Nanobody variants against an acidic phospholipase A2

The nanobody covers a largely helical surface near the N-terminus of acidic phospholipase A2 from Deinagkistrodon acutus, where methionines and aromatic residues lie beside a lysine-bearing loop. All structures here are predicted, and effects on binding are judged from their computed interfaces rather than measured.

Target sequence: SLIQFETLIMKVVKKSGMFWYSAYGCYCGWGGHGRPQDATDRCCFVHDCCYGKVTGCDPKMDSYTYSEENGDIVCGGDDPCKREICECDRVAAVCFRDNLDTYNSDTYWRYPTKNCQEEPDPC

Starting nanobody: QLQLVESGGGLVQAGGSMRLSCAASGSYTNSASGWHRQAPGKQRELVAAIFLDETDYDDSVKGRFTISRDNTKNTVYLQMNSLKVEDTAVYYCARIVLSGGGVIWYWGQGTQVTVSS

The predicted pose of the binder on its target:
């Protein structure tokens, strides 16, 4: 669920996803169009693509099972679809952490949609 | 519609303490709360955020500021200790609520904090 995604981002990145990633670049936030603008934006593009491959459950509403092992998120539970959602969220949180060094709010926070008009990459 | 009202700002000497409060007009579960600040001529920046049991602090305030909430009063607090002149800014509380597959931002009107040397 999106509640769990926020929780994972806070645990892995030590940043609030709602405050840092809800309106960033072309893809971080409420969907997207155009080309990803930087590494962080590409994390969001890949995450959107990952959610788009999920069938049989709702990535935004359905809750998954996970545990924490030495600061790492480990996806679990019996439902393959919910595990898939968890893996989407886990990978995105790790991607955000790994690209904090180039995160640039001055440039990409509330990025104008007019700059997101290029032909999007395929998933 | 959610309304946020900040209080507790004012003038304080460097090294002093101040507690800001942000009262919300309604109760929303599963929302993130945060404090931003904006100094003259600067961009608004996130100072602290809280969601469930997790917190996020800007490095410049770690160990000095503490964000907390009282769900029974729908109020979020920012305890500011060891204040520095560079902490002078208008402080805004914000709430982000998950709604229908997106997020909705709510902002307070801001409260001035002035730290004198």
């Amino acid at each position: 669920s999106l509640i769990q995604f926020e929780t994972l981002i806070m645990k892995v990145v030590k940043k609030s996803g709602m405050f840092w990633y809800s309106a960033y670049g072309c893809y971080c936030g409420w969907g997207g169009h155009g080309r990803p603008q930087d590494a962080t934006d590409r994390c969001c593009f890949v995450h959107d693509c990952c959610y788009g491959k999920v069938t049989g459950c709702d990535p935004k509403m359905d809750s998954y099972t996970y545990s924490e092992e030495n600061g790492d998120i480990v996806c679990g539970g019996d439902d393959p679809c919910k595990r898939e959602i968890c893996e989407c969220d886990r990978v995105a949180a790790v991607c955000f952490r790994d690209n904090l060094d180039t995160y640039n709010s001055d440039t990409y926070w509330r990025y104008p949609t007019k700059n997101c008009q290029e032909e999007p990459d395929p998933c | 519609q959610l309304q946020l009202v900040e209080s507790g700002g004012g003038l304080v000497q460097a090294g002093g303490s101040m507690r800001l409060s942000c009262a919300a007009s309604g109760s929303y579960t599963n929302s993130a709360s945060g404090w931003h600040r904006q100094a003259p001529g600067k961009q608004r920046e996130l100072v602290a955020a809280i969601f469930l049991d997790e917190t996020d602090y800007d490095d410049s305030v770690k160990g000095r500021f503490t964000i907390s909430r009282d769900n029974t009063k729908n109020t979020v607090y920012l305890q500011m200790n060891s204040l520095k002149v560079e902490d002078t800014a208008v402080y805004y509380c914000a709430r982000i609520v998950l709604s229908g597959g997106g997020v909705i931002w709510y902002w307070g009107q801001g409260t001035q904090v002035t730290v004198s040397s």

Numbering is sequential along each chain, not by an antibody scheme. Each round mutates the parent, meaning the best design so far, and is compared with it.

1. The first round combines A32L and T55M. In CDR1, Ala32 rests against target Met18 and Phe19, while Thr55 in CDR2 grazes target Met10. Predicted affinity falls. Leu32 keeps both partners, but binder Ala94 loses Phe19 and binder Asp56 loses its hydrogen bond to target Trp20, perhaps because the larger leucine shifts the fit.

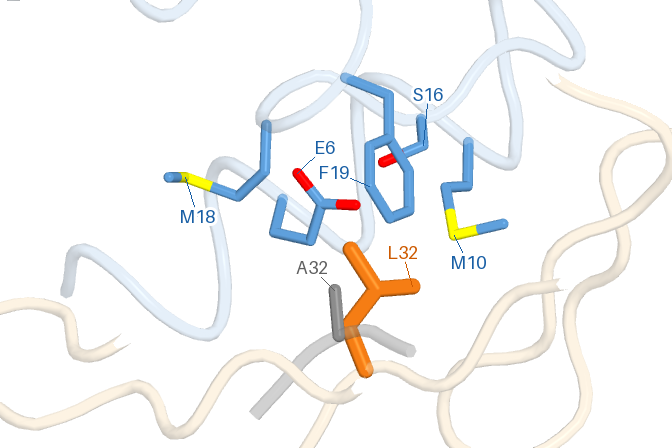
A32L near Met18 and Phe19, with the old side chain gray, the new one orange and target residues blue. These views use one predicted model apiece and draw its polar contacts as dashes; some don't hold up in repeat predictions, and the text doesn't count them.

2. D56W replaces the CDR2 aspartate that touches target Lys15 and hydrogen-bonds to Trp20 and the Ser16 backbone. Predicted affinity is far lower. No reliable binding geometry emerges, plausibly because a bulky indole cannot accept hydrogen bonds as a carboxylate does.

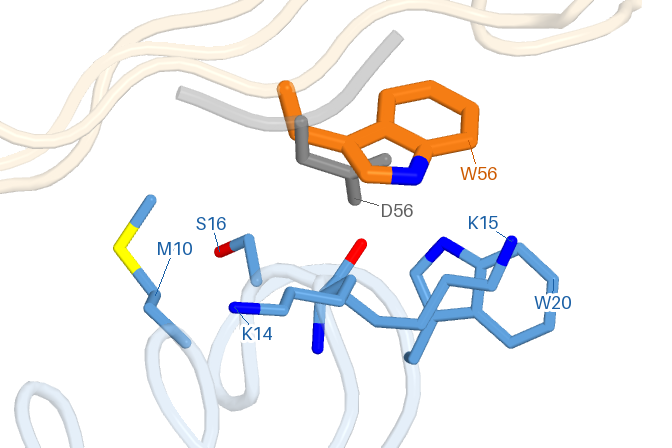
D56W with target Lys15, Ser16 and Trp20.

3. D56H changes the same aspartate, alongside F51R, whose original ring lies across target Ile3, Glu6, Met10 and Met18. The pair is expected to reduce affinity sharply. The binder's placement is uncertain; charge on a mostly nonpolar patch or loss of the carboxylate could be responsible.

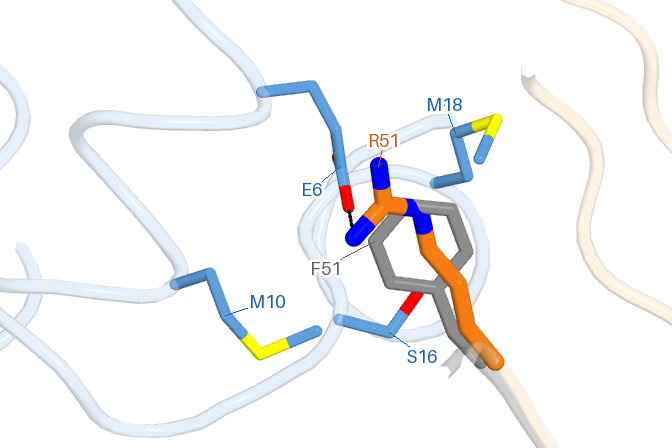
F51R with target Glu6, Met10 and Met18, the old binder overlaid on the new pose.

4. A32Y and D56I alter the alanine beside target Met18 and Phe19 and the aspartate bonded to Ser16 and Trp20. Predicted affinity falls steeply, and the complex cannot be modelled with confidence. Tyrosine may be too large, and isoleucine's side chain cannot hydrogen-bond.

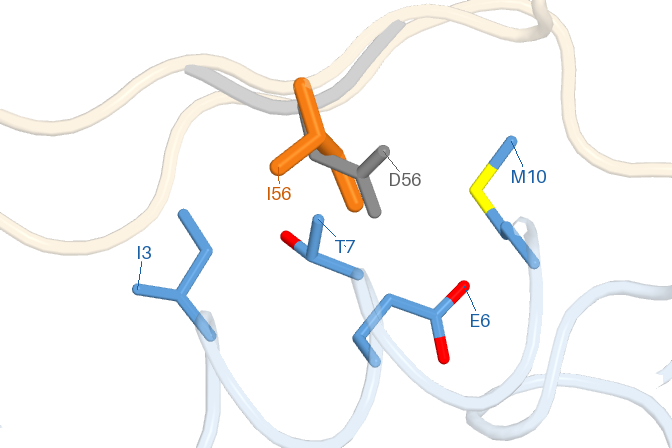
D56I with target Ile3, Glu6, Thr7 and Met10, the old binder overlaid on the new pose.

5. T55L changes only the threonine that brushes target Met10. Predicted affinity rises, and this variant becomes the parent. Leu55 touches Met10 just as lightly, so the contacts do not explain the gain.

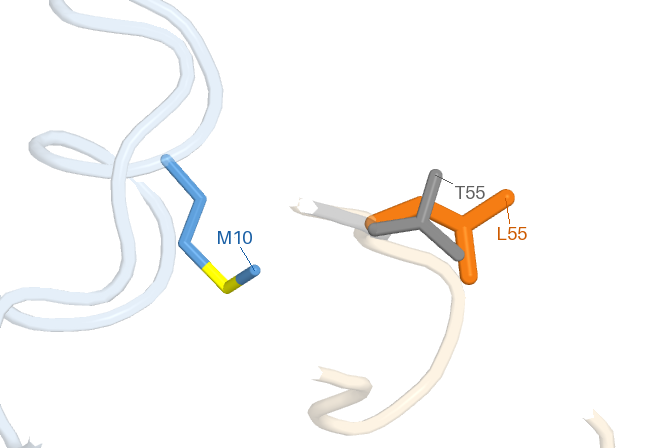
T55L beside target Met10.

6. Next come A49Y and V103T. Ala49 in CDR2 meets target Phe19, and Val103 in CDR3 meets target Ser22. Predicted affinity is much lower. There is no dependable pose to inspect, but several binder residues already surround Phe19, probably leaving little room for tyrosine.

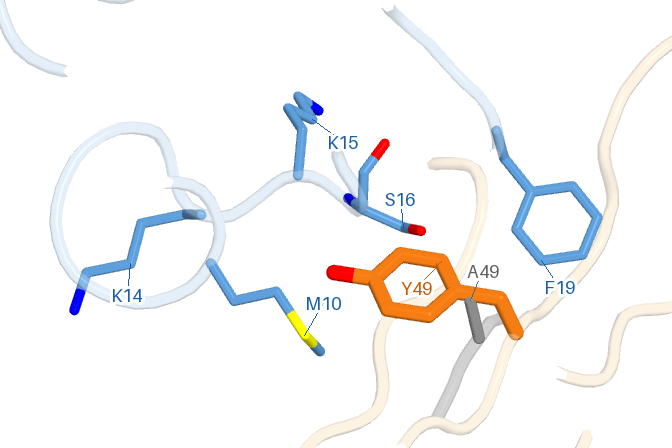
A49Y with target Ser16 and Phe19.

7. S31I mutates a CDR1 serine with no consistent target contact. This is expected to reduce affinity greatly, and the binding geometry becomes uncertain. Contacts offer no explanation, although a branched, nonpolar residue might distort the loop carrying Ala32.

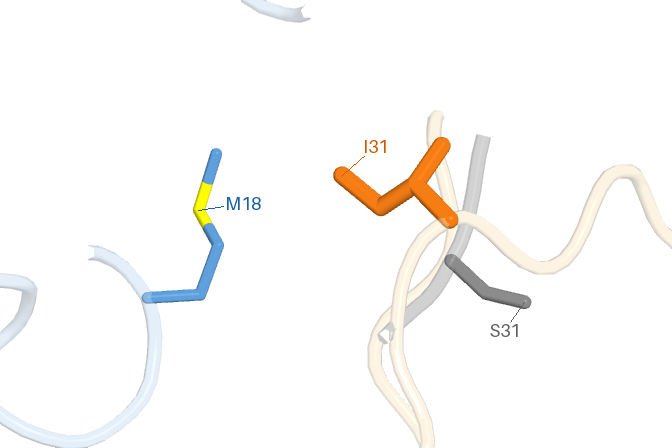
S31I with target Met18.

8. I96W and V103Q both lie in CDR3, where Ile96 contacts target Met18 and Phe19 and Val103 contacts Ser22. Predicted affinity falls a long way. Trp96 keeps only Met18, Gln103 skims target Leu2 and Trp30, and binder Asp56 loses its bond to Trp20. The large indole may wedge the surfaces apart, though the glutamine could contribute.

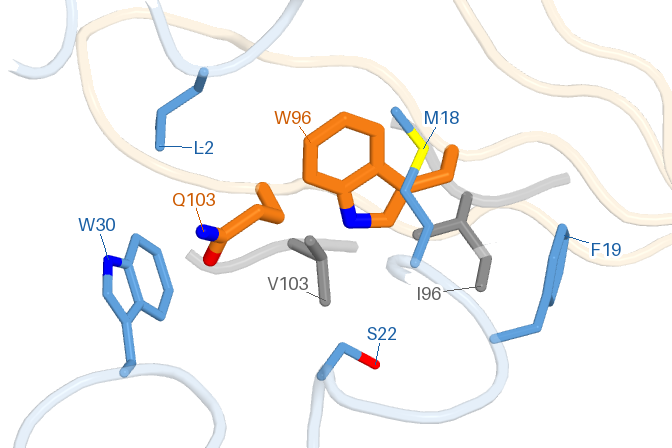
I96W and V103Q with target Leu2, Met18, Phe19, Ser22 and Trp30.

9. N30S shortens a residue lying against target Ile3, and I96G removes the side chain on Met18 and Phe19. Predicted affinity is lower. Ser30 still reaches Ile3, but Gly96 only grazes Met18, and binder Ala32 loses Phe19. Glycine may leave a gap or loosen CDR3.

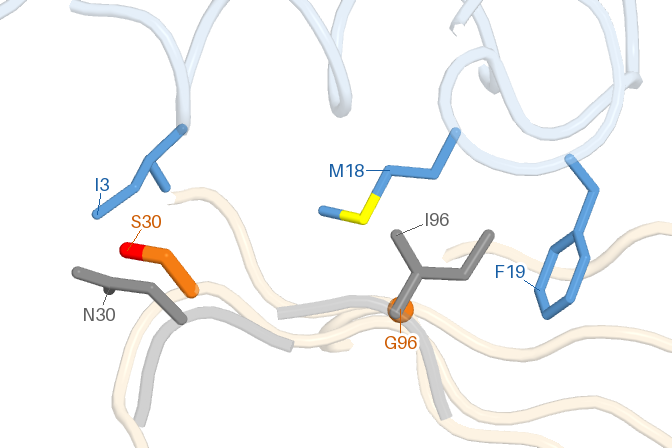
N30S and I96G with target Ile3, Met18 and Phe19.

10. Y28I changes a tyrosine with no persistent partner, while A32S adds a hydroxyl beside target Met18 and Phe19. Together they are expected to reduce affinity. Ile28 finds no stable partner either, and Ser32 keeps only Met18. Losing Phe19 may matter, but so might a change in CDR1's shape.

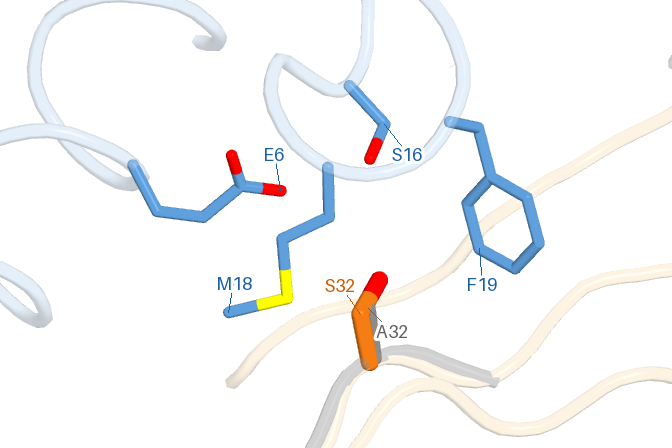
A32S with target Met18 and Phe19.

11. E54L comes with S99T. Glu54 in CDR2 touches target Met10 and forms a salt bridge with Lys11; Ser99 has no regular contact. Predicted affinity is higher, and both mutations pass into the parent. Leu54 lies along target Thr7, Met10 and Lys11, while Thr99 remains without a steady partner. Nonpolar packing on this helix may be worth more than the salt bridge, since charged groups must shed water to pair.

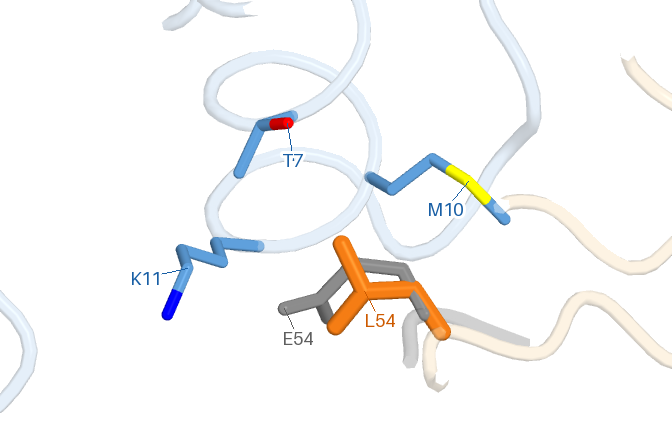
E54L with target Thr7, Met10 and Lys11.

12. V103W enlarges the valine next to target Ser22. Predicted affinity is essentially unchanged, so the parent stays. Trp103 keeps Ser22 and adds target Met18, but binder Leu98 loses Met18, suggesting an even trade.

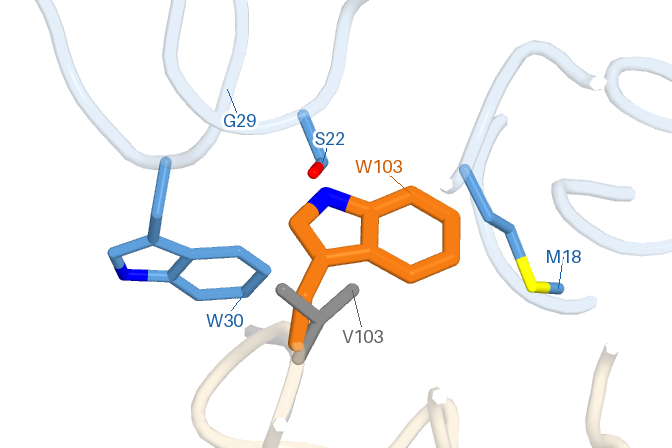
V103W with target Met18 and Ser22.

13. A32S, beside target Met18 and Phe19, is now paired with L54D, replacing the leucine on Thr7, Met10 and Lys11. Predicted affinity falls sharply. Asp54 restores the Lys11 salt bridge but gives up Thr7, binder Phe51 loses Met10, and Ser32 loses Phe19. This fits a preference for packing over charge at position 54, although the serine may share the cost.

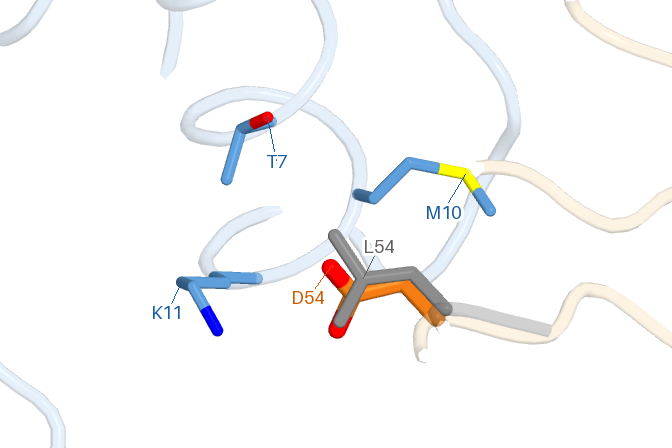
L54D with target Thr7, Met10 and Lys11.

14. A32S and I96A change two residues that each contact target Met18 and Phe19. Predicted affinity holds about level, and neither mutation is kept. Ser32 again loses Phe19, whereas Ala96 retains both partners, and binder Trp105 gains Met18. Both mutations may be mild, or their effects may cancel.

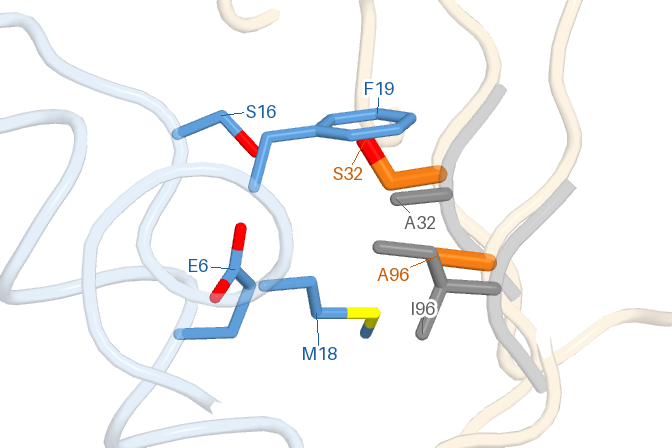
A32S and I96A with target Met18 and Phe19.

15. I96A, at the same contact with target Met18 and Phe19, is combined with D56E. In this parent, Asp56 touches target Lys14 and Lys15 and hydrogen-bonds to Ser16 and Trp20. The pair is expected to enhance affinity and is carried forward. Glu56 loses Lys14 but keeps Lys15 and both bonds, Ala96 holds its partners, and binder Val103 gains Met18. A longer acid and a smaller hydrophobe may let the surfaces settle together, but neither is tested alone.

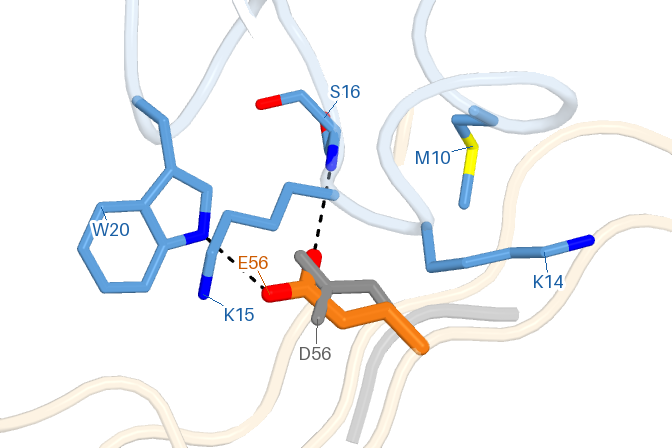
D56E with target Lys14, Lys15, Ser16 and Trp20.

16. E56L replaces the glutamate bonded to target Ser16 and Trp20, and G100Y replaces a CDR3 glycine that just reaches target Lys60. Predicted affinity is far lower. Tyr100 hydrogen-bonds to target Asp58, makes a backbone hydrogen bond with Lys60 and touches Met61. Leu56 contacts target Met10 and Lys14 through Ser16 but makes neither of glutamate's bonds, a loss that probably outweighs the new contacts.

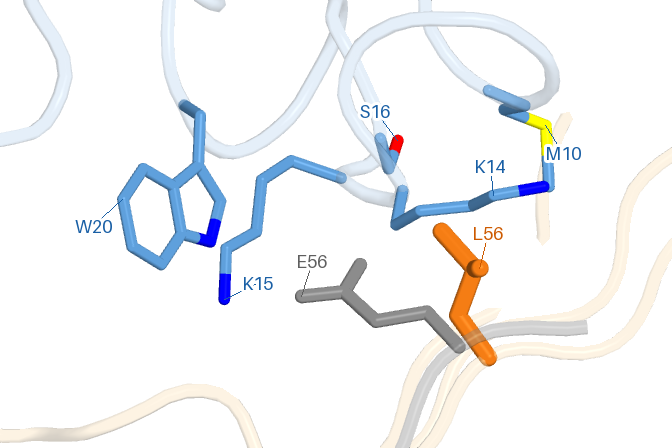
E56L with target Met10, Lys15, Ser16 and Trp20.

The best design overall comes from round 15 and carries E54L, T55L, D56E, I96A and S99T. Its interface is confidently modelled, and its predicted affinity is far higher than that of the start.

Final nanobody: QLQLVESGGGLVQAGGSMRLSCAASGSYTNSASGWHRQAPGKQRELVAAIFLDLLEYDDSVKGRFTISRDNTKNTVYLQMNSLKVEDTAVYYCARAVLTGGGVIWYWGQGTQVTVSS

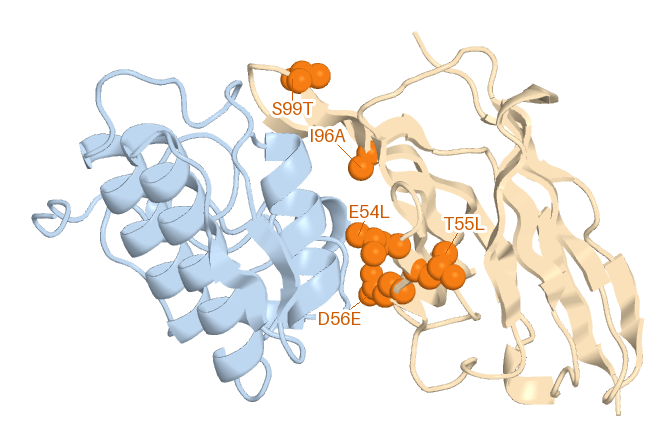
The final complex, with the target pale blue, the binder pale orange and side chains that differ from the start as orange spheres.

The predictions favor a close, largely nonpolar fit around target Met18 and Phe19. Alanines at binder positions 32, 49, 94 and 96 line this site, with His36, Leu46, Leu98, Val103 and Trp105 around them. Along the target's first helix, the favored design presents an aromatic residue at 51 and leucines at 54 and 55. Position 56 appears to need a carboxylate that hydrogen-bonds to target Trp20 and the Ser16 backbone, since every variant without one has much lower predicted affinity.

The same predictions argue against bulk at binder positions 32 and 49, tryptophan or glycine at 96, arginine at 51 and an acid at 54, although these lessons come from paired mutations. Isoleucine at 31 is disfavored on its own, so even a position without steady target contact can be sensitive to change.